Q: The target is bacterial GTP cyclohydrolase 1, with this sequence: MDQDKIKEGVRLILEGIGEDVNREGLLETPDRIARMYGEIAGGMSQSAEEPLSKRFHVDNNEMVLEKDIVFYSMCEHHMLPFYGKAHVAYIPDGSVVGLSKIARTVEIFAKRLQIQEQLTAQIADAFVEYLKPQGVMVMIEAEHLCMTMRGVKKPGAQTVTYVTRGVFDENEQLQNKFFRLVK

The starting binder is: GRYEYVPTKEYYRARERTYRFLERKYGAVVEPLEGDDSVARMVLTDDELDELYDEVARFMLRRGIDSVILVITELPDGRYDVTVRLLPKLRKV

Predicted complex (target, then binder):
């Protein structure tokens, strides 16, 4: 990540909106924002292989569900936040990961410039690739500041996306179990 | 991003059937988006919204549908402004 390029970009934005980049309140702003992008876009350099390789063998392949995983992300269209909760379920095929690894996988993809449906698909596809479960289902519910803070202003609007893979694709009862448990 | 939609004949057929269902059951209106994309928009009671969540499973079973997007906004009268958008397979490129 090029800190100097980010700092200069921030100075140009401030000048472009008509601010004085040399005023006391803004002197450290370019540096703070450059460091902030290291944190909020930190998932760009990370792989879900690491958390999803920490597997345990199991004999019981009952559904694993982690709900209410809080996440924050940035919409690539306006670079404004969207944030909410992710819910992830999978049907094991002899292997599981710890609950912290599920949340870590969500975080890796959320800490990028994103589109909500892409974020949802990337999480599901990471489980398929690295954990190889019988199936996975991912649901994300989020508010988008580009919809609440600007434009037509739909305060409280919630965007919900769903993705399924494997056995969830053809099994209405499994999908309905997921929805009942997430409620 | 690094993903691209891959719409198929099955996607368009499933989308058409789903929109007709939503129009008949909930009085949805289909609104165009960019390109050949569209949404079904409806105003639902709380009970109808609960029913819609059950219907999402049926939409996901239709061939060509990879994901469903709902945008849900609570209205002052306690009903919900809801849009349903169906997405085809999203392929990594």
């Amino acid at each position: 990540m090029d800190q100097d390029k980010i700092k200069e970009g921030v100075r140009l934005i401030l000048e472009g909106i008509g601010e004085d980049v040399n005023r006391e309140g803004l002197l450290e702003t370019p540096d703070r924002i450059a460091r902030m992008y290291g944190e909020i876009a930190g998932g760009m350099s990370q792989s879900a292989e690491e958390p999803l390789s920490k597997r345990f063998h199991v004999d019981n392949n009952e559904m694993v569900l982690e709900k209410d995983i809080v996440f924050y992300s940035m919409c690539e269209h306006h670079m404004l936040p969207f944030y909410g909760k992710a819910h992830v379920a999978y049907i094991p095929d002899g292997s599981v990961v710890g609950l912290s690894k599920i949340a870590r996988t969500v975080e890796i993809f959320a800490k990028r410039l994103q589109i909500q449906e892409q974020l949802t698909a990337q999480i599901a596809d990471a489980f398929v690739e690295y954990l190889k479960p019988q199936g996975v289902m991912v649901m994300i519910e989020a508010e988008h500041l580009c919809m609440t803070m600007r434009g037509v202003k739909k305060p409280g609007a919630q965007t919900v996306t769903y993705v399924t893979r494997g056995v969830f694709d053809e099994n209405e009862q499994l999908q309905n179990k997921f929805f009942r448990l997430v409620k | 991003g690094r993903y691209e939609y891959v719409p198929t004949k099955e996607y368009y057929r499933a989308r058409e059937r789903t929109y007709r269902f939503l129009e008949r059951k909930y009085g949805a209106v289909v609104e165009p988006l960019e390109g050949d994309d569209s949404v079904a928009r409806m105003v639902l009671t709380d009970d109808e919204l609960d029913e819609l969540y059950d219907e999402v499973a049926r939409f996901m079973l239709r061939r060509g549908i990879d994901s469903v997007i709902l945008v849900i906004t609570e209205l002052p009268d306690g009903r919900y402004d809801v849009t349903v958008r169906l997405l085809p397979k999203l392929r990594k490129v």

A: The structures and effects described here are computed predictions, and real binding may differ.

Q: The first step is V71I, where binder Val71 rests against target Thr159. Would this variant lose grip on the target?

A: No, its predicted grip stays about the same. Ile71 meets target Met147 instead, while binder Ala57 loses target Gln175, so the extra carbon seems to bring no net gain. The starting design remains the parent, the one that further changes build on.

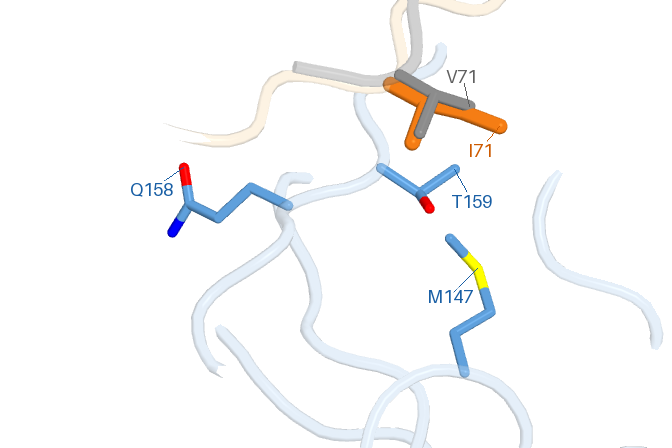
V71I with target Met147, Gln158 and Thr159, showing the old side chain in gray, the new in orange and target residues in blue. Each close-up shows one of several predicted models, with close polar atoms joined by dashes; the discussion ignores those that don't recur across predictions.

Q: On the same strand, binder Ile69 touches target Glu117 and Thr161. Does I69M bind less well than the parent?

A: No, it is predicted to bind better, and becomes the parent. Met69 keeps both contacts and adds target Thr159, while binder Ser67 gains a hydrogen bond to the backbone of target Tyr162. Flexible, unbranched methionine probably fits this surface more closely.

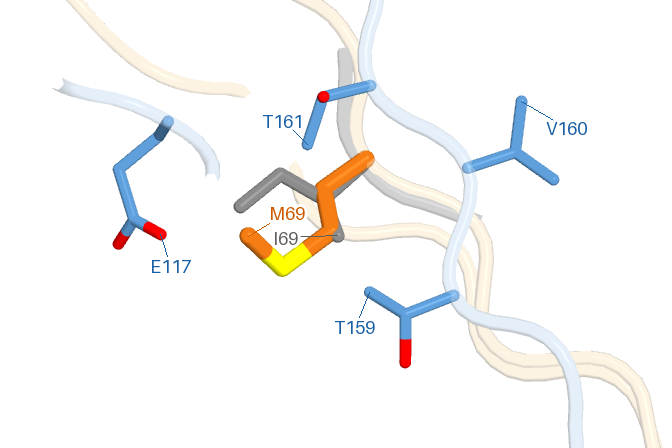
I69M with target Glu117, Thr159, Val160 and Thr161.

Q: Binder Leu61, in a loop, lies against target Glu170 and Glu172. Which binds more strongly, L61G or the parent?

A: The parent, according to the prediction. Gly61 only grazes target Glu170 and Gln175, although binder Ala57 picks up target Glu172. Removing the side chain likely costs packing and loosens the loop.

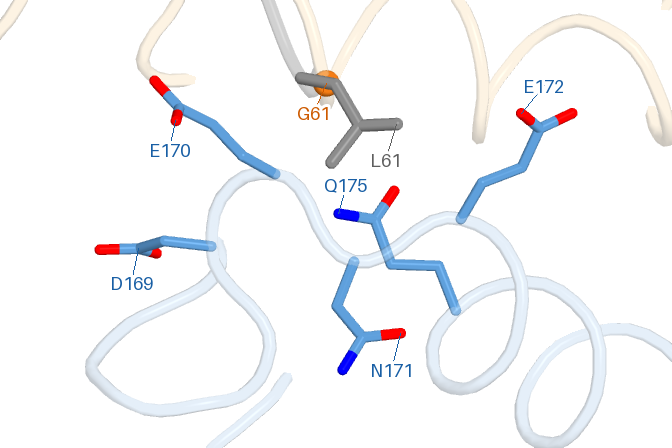
L61G with target Asp169, Glu170, Asn171, Glu172 and Gln175.

Q: Binder Val56, in a helix, touches target Tyr162 and Phe179. Binder Leu70 also touches that tyrosine and pairs backbones with target Val160. Do V56I and L70W together compromise recognition?

A: Yes, predicted recognition suffers. Ile56 loses Phe179, and Trp70 keeps the backbone bond but leans on Val160 instead of Tyr162. Among other shifts, binder Met69 loses target Glu117. The added bulk may crowd the interface, though neither change can be blamed alone.

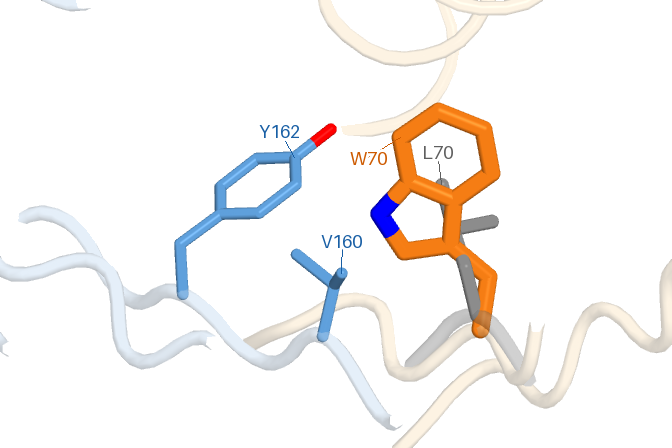
L70W with target Val160 and Tyr162.

Q: Binder Arg41, on another strand, sits near the like charge of target Lys154. Would R41K loosen the grip?

A: No, the modelled grip is much the same, and the parent stays. Lys41 has no lasting target contact. The swap keeps the positive charge, and the original repulsion may matter little.

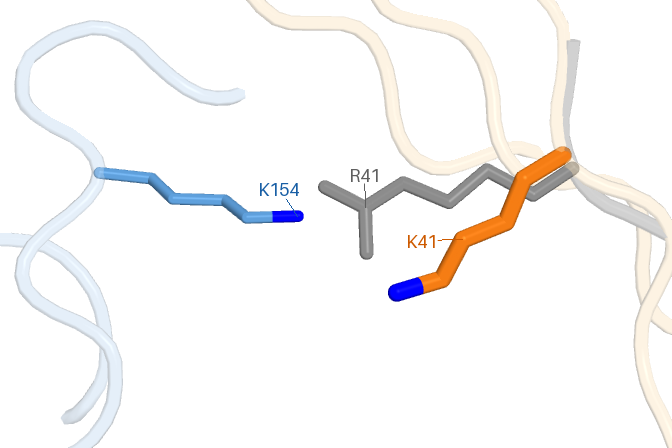
R41K with target Lys154.

Q: Binder Val68 makes a backbone hydrogen bond with target Tyr162, strand to strand. Does V68S bind less well than the parent?

A: Yes, it is expected to bind less well. The bond survives and some contacts appear elsewhere, but binder Met60 loses target Val163 and Thr164, and binder Arg85 loses its salt bridge to target Glu117. Valine favors strands more than serine does, so it may hold this segment in position.

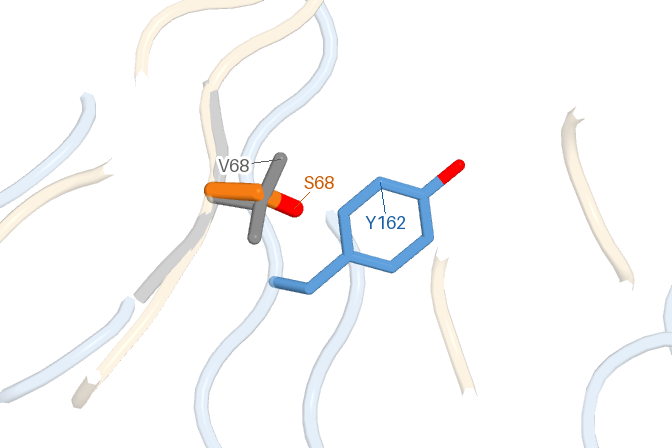
V68S with target Tyr162.

Q: V56R with L70P returns to the binder valine touching target Tyr162 and Phe179, and the leucine paired with target Val160. How does this rank against the parent?

A: The parent is predicted to bind far more strongly. The variant has no reliable bound arrangement, so its contacts are unknown. Proline lacks the amide hydrogen used in strand pairing, and arginine brings charge to an aromatic patch; either could be responsible.

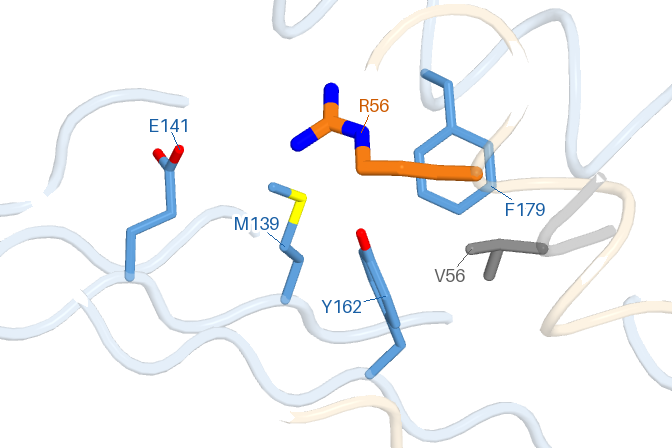
V56R with target Met139, Glu141, Tyr162 and Phe179.

Q: V56W with M69Y alters that same valine and the binder methionine lying across target Glu117, Thr159 and Thr161. Is recognition compromised?

A: Yes, computed recognition is poorer. Again the binder cannot be placed with confidence. Two large aromatic side chains may be hard to fit, but their effects cannot be separated.

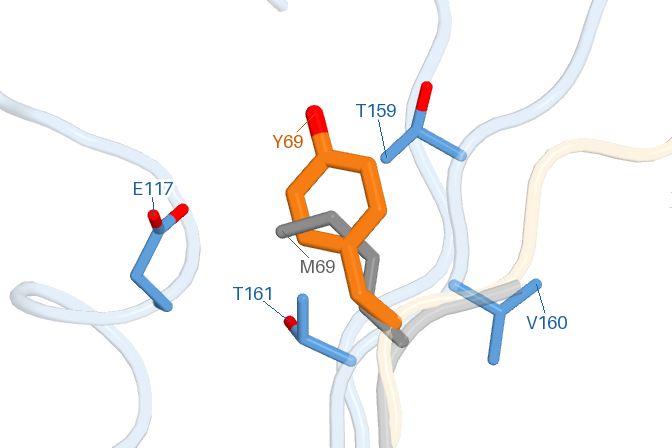
M69Y with target Glu117, Thr159, Val160 and Thr161.

Q: Asp50, in the binder's helix, only brushes target Lys183. If D50W were made, would it lose grip?

A: Yes, its grip is predicted to loosen. Trp50 does settle against Lys183, so the contacts do not explain the loss. Perhaps a negative charge suits the lysine's surroundings better than a large hydrophobic ring.

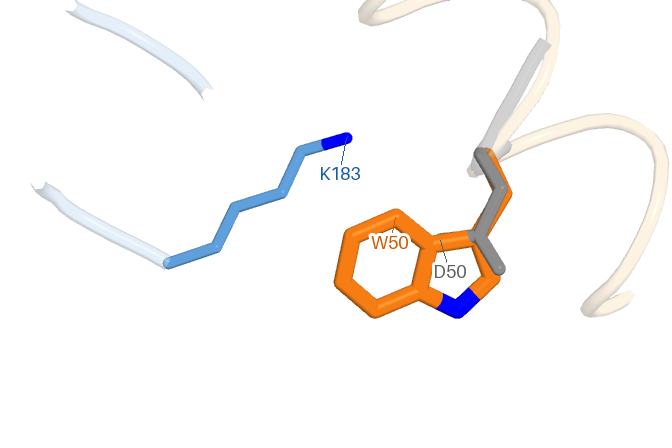
D50W with target Lys183.

Q: Binder Tyr53, in the helix, lightly touches target Tyr162 and Phe179, while binder loop residue Lys89 has no stable contact. Does Y53L with K89M bind less well than the parent?

A: Yes, less well in the prediction. Neither new side chain holds a target contact. Binder Leu70 gains packing against target Val160, but binder Ser67 loses its hydrogen bond to Tyr162. That loss may contribute, though which change matters is unclear.

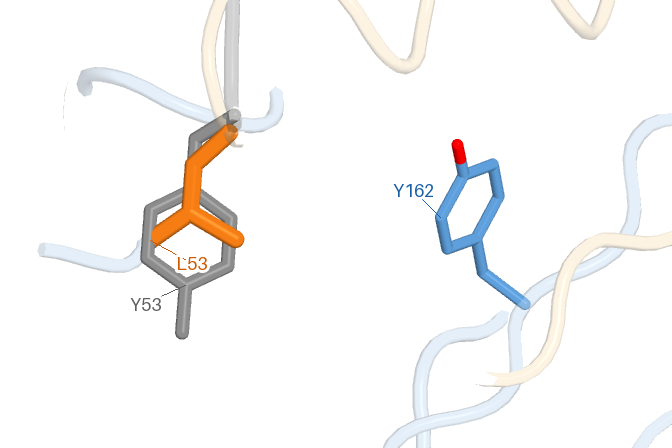
Y53L with target Tyr162.

Q: Y53K alone replaces that same lightly engaged tyrosine. Which binds more strongly, variant or parent?

A: Neither; their predicted binding looks about equal, so the parent stays. Lys53 skims the same two target residues. Binder Ser67 and Thr73 gain contacts with target Val163 and Lys154, respectively, perhaps offsetting hydrogen bonds lost by binder Tyr3 and Ser67.

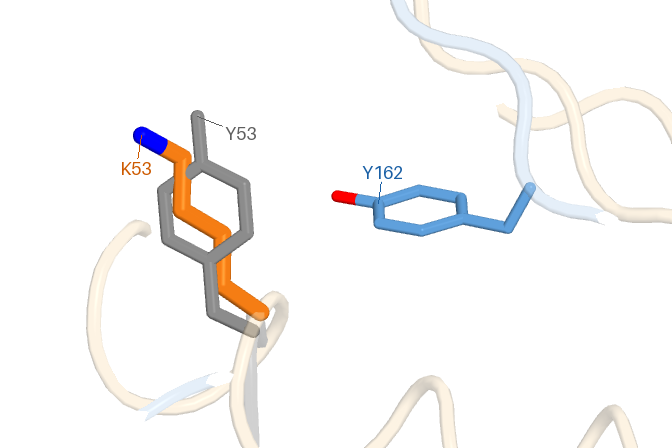
Y53K with target Tyr162.

Q: In the parent's strand, Ser67 hydrogen-bonds to the backbone of target Tyr162. Does S67M compromise recognition?

A: No, predicted recognition improves, and this becomes the parent. Met67 nestles among target Glu117, Thr120, Thr161 and Val163, while binder Val68 and Leu70 gain packing against the target strand. Filling the space between target helix and strand seems to outweigh the losses, which include hydrogen bonds from the serine and from binder Tyr3 and Tyr5.

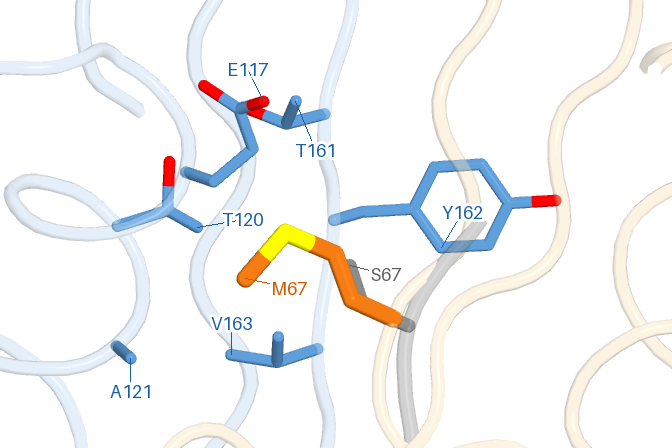
S67M with target Glu117, Thr120, Ala121, Thr161, Tyr162 and Val163.

Q: Y3H with M67R replaces that methionine along with binder Tyr3, a strand residue touching target Gln118. Would this variant lose grip?

A: Yes, its expected grip loosens greatly. His3 has no persistent contact. Arg67 hydrogen-bonds to the backbone of target Glu117 and touches target Ala121 and Val163, but leaves both threonines. A charged group may fit poorly there, though losing the tyrosine could also matter.

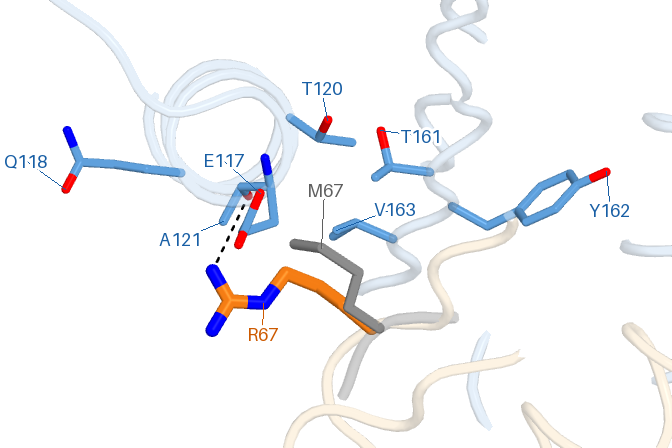
M67R with target Glu117, Gln118, Thr120, Ala121, Thr161, Tyr162 and Val163.

Q: Binder Val71 now only grazes target Met147, Gln158 and Thr159. Does V71E bind less well than the parent?

A: Yes, modelled binding is weaker. Glu71 forms a salt bridge with target Lys153 and touches Thr159, so its own contacts do not explain this. Binder Leu70 loses its packing against target Val160, which may count for more.

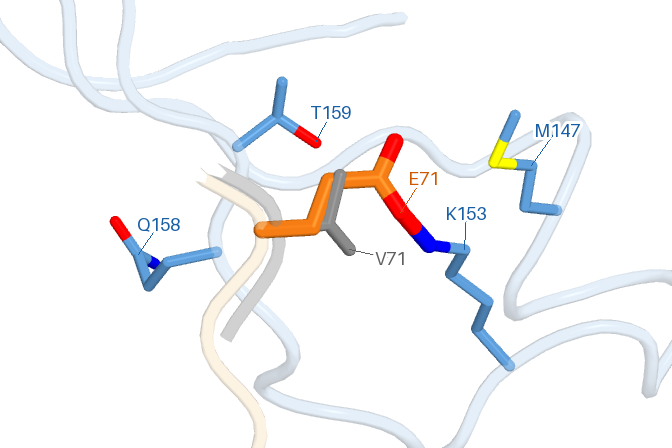
V71E with target Met147, Lys153, Gln158 and Thr159.

Q: Asp66, on the same binder strand, forms a salt bridge with target Arg165. How does D66K rank against the parent?

A: The parent is predicted to bind more strongly. Lys66 makes only glancing contacts around target Arg165 and Asp169, and binder Met67 loses target Thr120 and Thr161. Reversing the charge probably turns attraction into repulsion and unsettles the neighboring methionine.

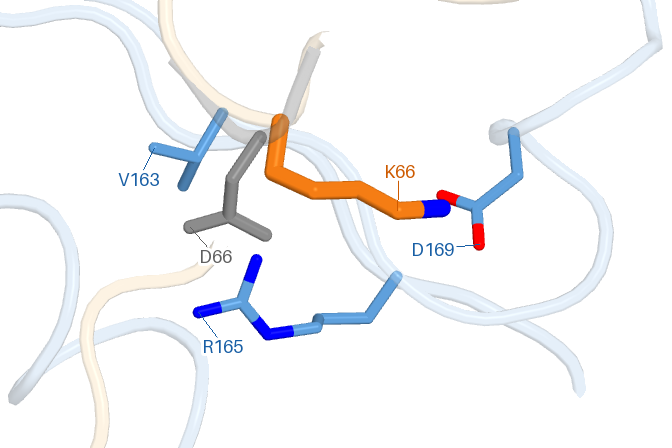
D66K with target Val163, Arg165 and Asp169.

Q: In the binder's helix, Tyr53 now brushes target Met139, Val160 and Phe179, and Asp54 forms a salt bridge with target Lys183. Do Y53K and D54I together compromise recognition?

A: No, computed recognition improves, and both changes enter the parent. That salt bridge goes, but both new side chains press against Phe179, and the backbone of Lys53 hydrogen-bonds to target Tyr162. Binder Arg62 also reaches target Glu170. Covering the phenylalanine is the likely benefit. Y53K alone is neutral in an earlier parent, which points to Ile54 or to the combination.

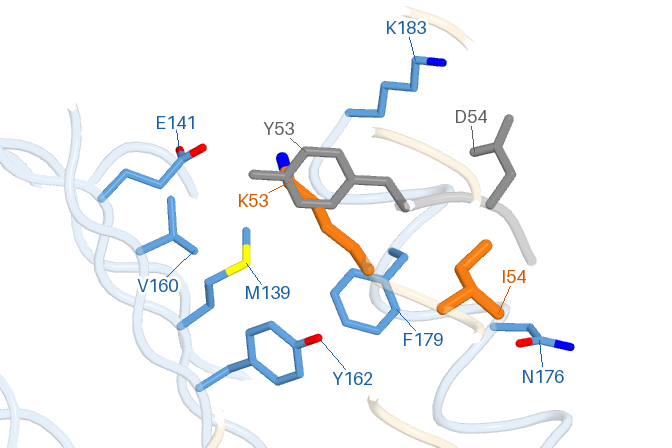
Y53K and D54I with target Met139, Glu141, Val160, Tyr162, Asn176, Phe179 and Lys183.

Q: Binder Leu70 meets target Val160 through both its side chain and a backbone hydrogen bond. Would L70T lose grip?

A: Yes, the predicted grip is far looser. Thr70 keeps the bond but loses the packing. Binder Lys53 and Ile54 also leave target Phe179, and the lysine's bond to target Tyr162 disappears. Smaller, more polar threonine probably cannot support the hydrophobic cluster that seats the helix.

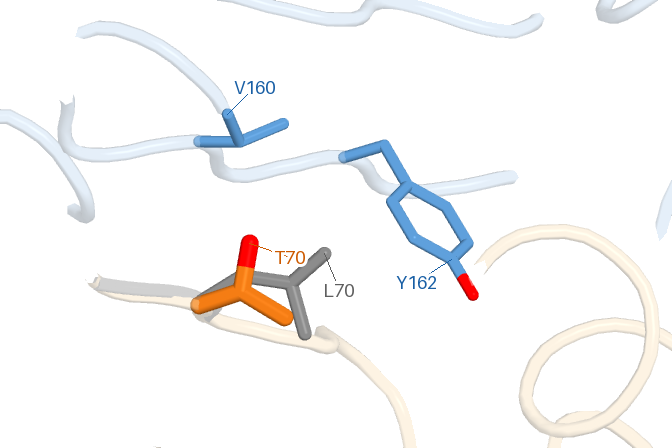
L70T with target Val160 and Tyr162.

Q: Met60, in the binder's helix, lies against target Tyr162 and Val163. Does M60Y bind less well than the parent?

A: Yes, it is expected to bind less well. Tyr60 finds no stable target contact, perhaps because a rigid ring cannot fit where methionine bends into place.

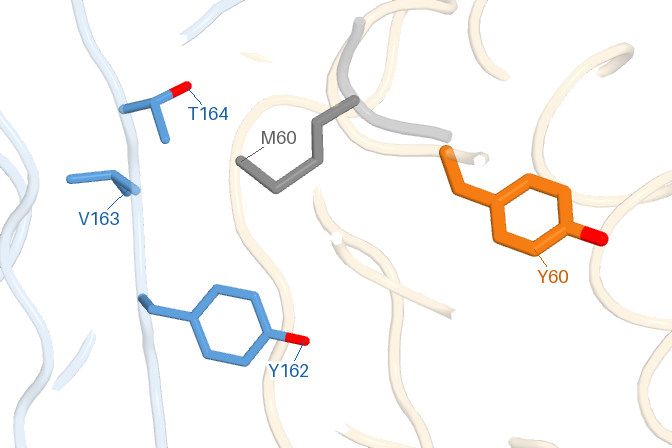
M60Y with target Tyr162, Val163 and Thr164.

Q: Which design comes out best overall?

A: The one carrying I69M, S67M, Y53K and D54I. It is predicted to bind far better than the start, with a confidently modelled interface.

Its sequence is: GRYEYVPTKEYYRARERTYRFLERKYGAVVEPLEGDDSVARMVLTDDELDELKIEVARFMLRRGIDMVMLVITELPDGRYDVTVRLLPKLRKV

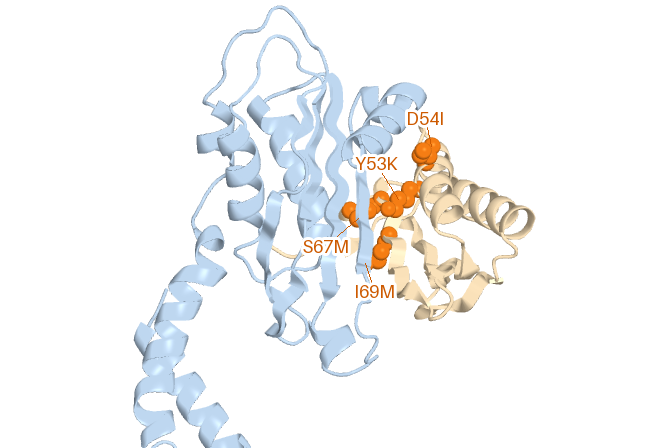
The final complex, with the target pale blue, the binder pale orange and side chains that differ from the start as orange spheres.

Q: What does this target want from a binder?

A: The predictions favor a binder strand that pairs with the target's own, with backbone bonds from binder Val68, Leu70 and Ile72 to target Tyr162, Val160 and Gln158. Pairing alone seems insufficient, since small polar residues at binder positions 68 and 70 keep their bonds yet fare worse. Flexible, hydrophobic methionines at 67 and 69 suit the surface around target Glu117 and Thr161, and an acid at 66 complements target Arg165.

Along the binder's helix and the following loop, they favor Lys53 with Ile54 over target Phe179, Met60 against target Tyr162, and Leu61 beside target Glu170. Conservative changes at binder positions 41 and 71 make little difference.

They disfavor lysine at binder position 66, glycine at 61, glutamate at 71, tryptophan at 50 and tyrosine at 60. Larger residues at 56, tyrosine at 69, arginine at 67, and proline or tryptophan at 70 also look risky, though each appears only alongside another change.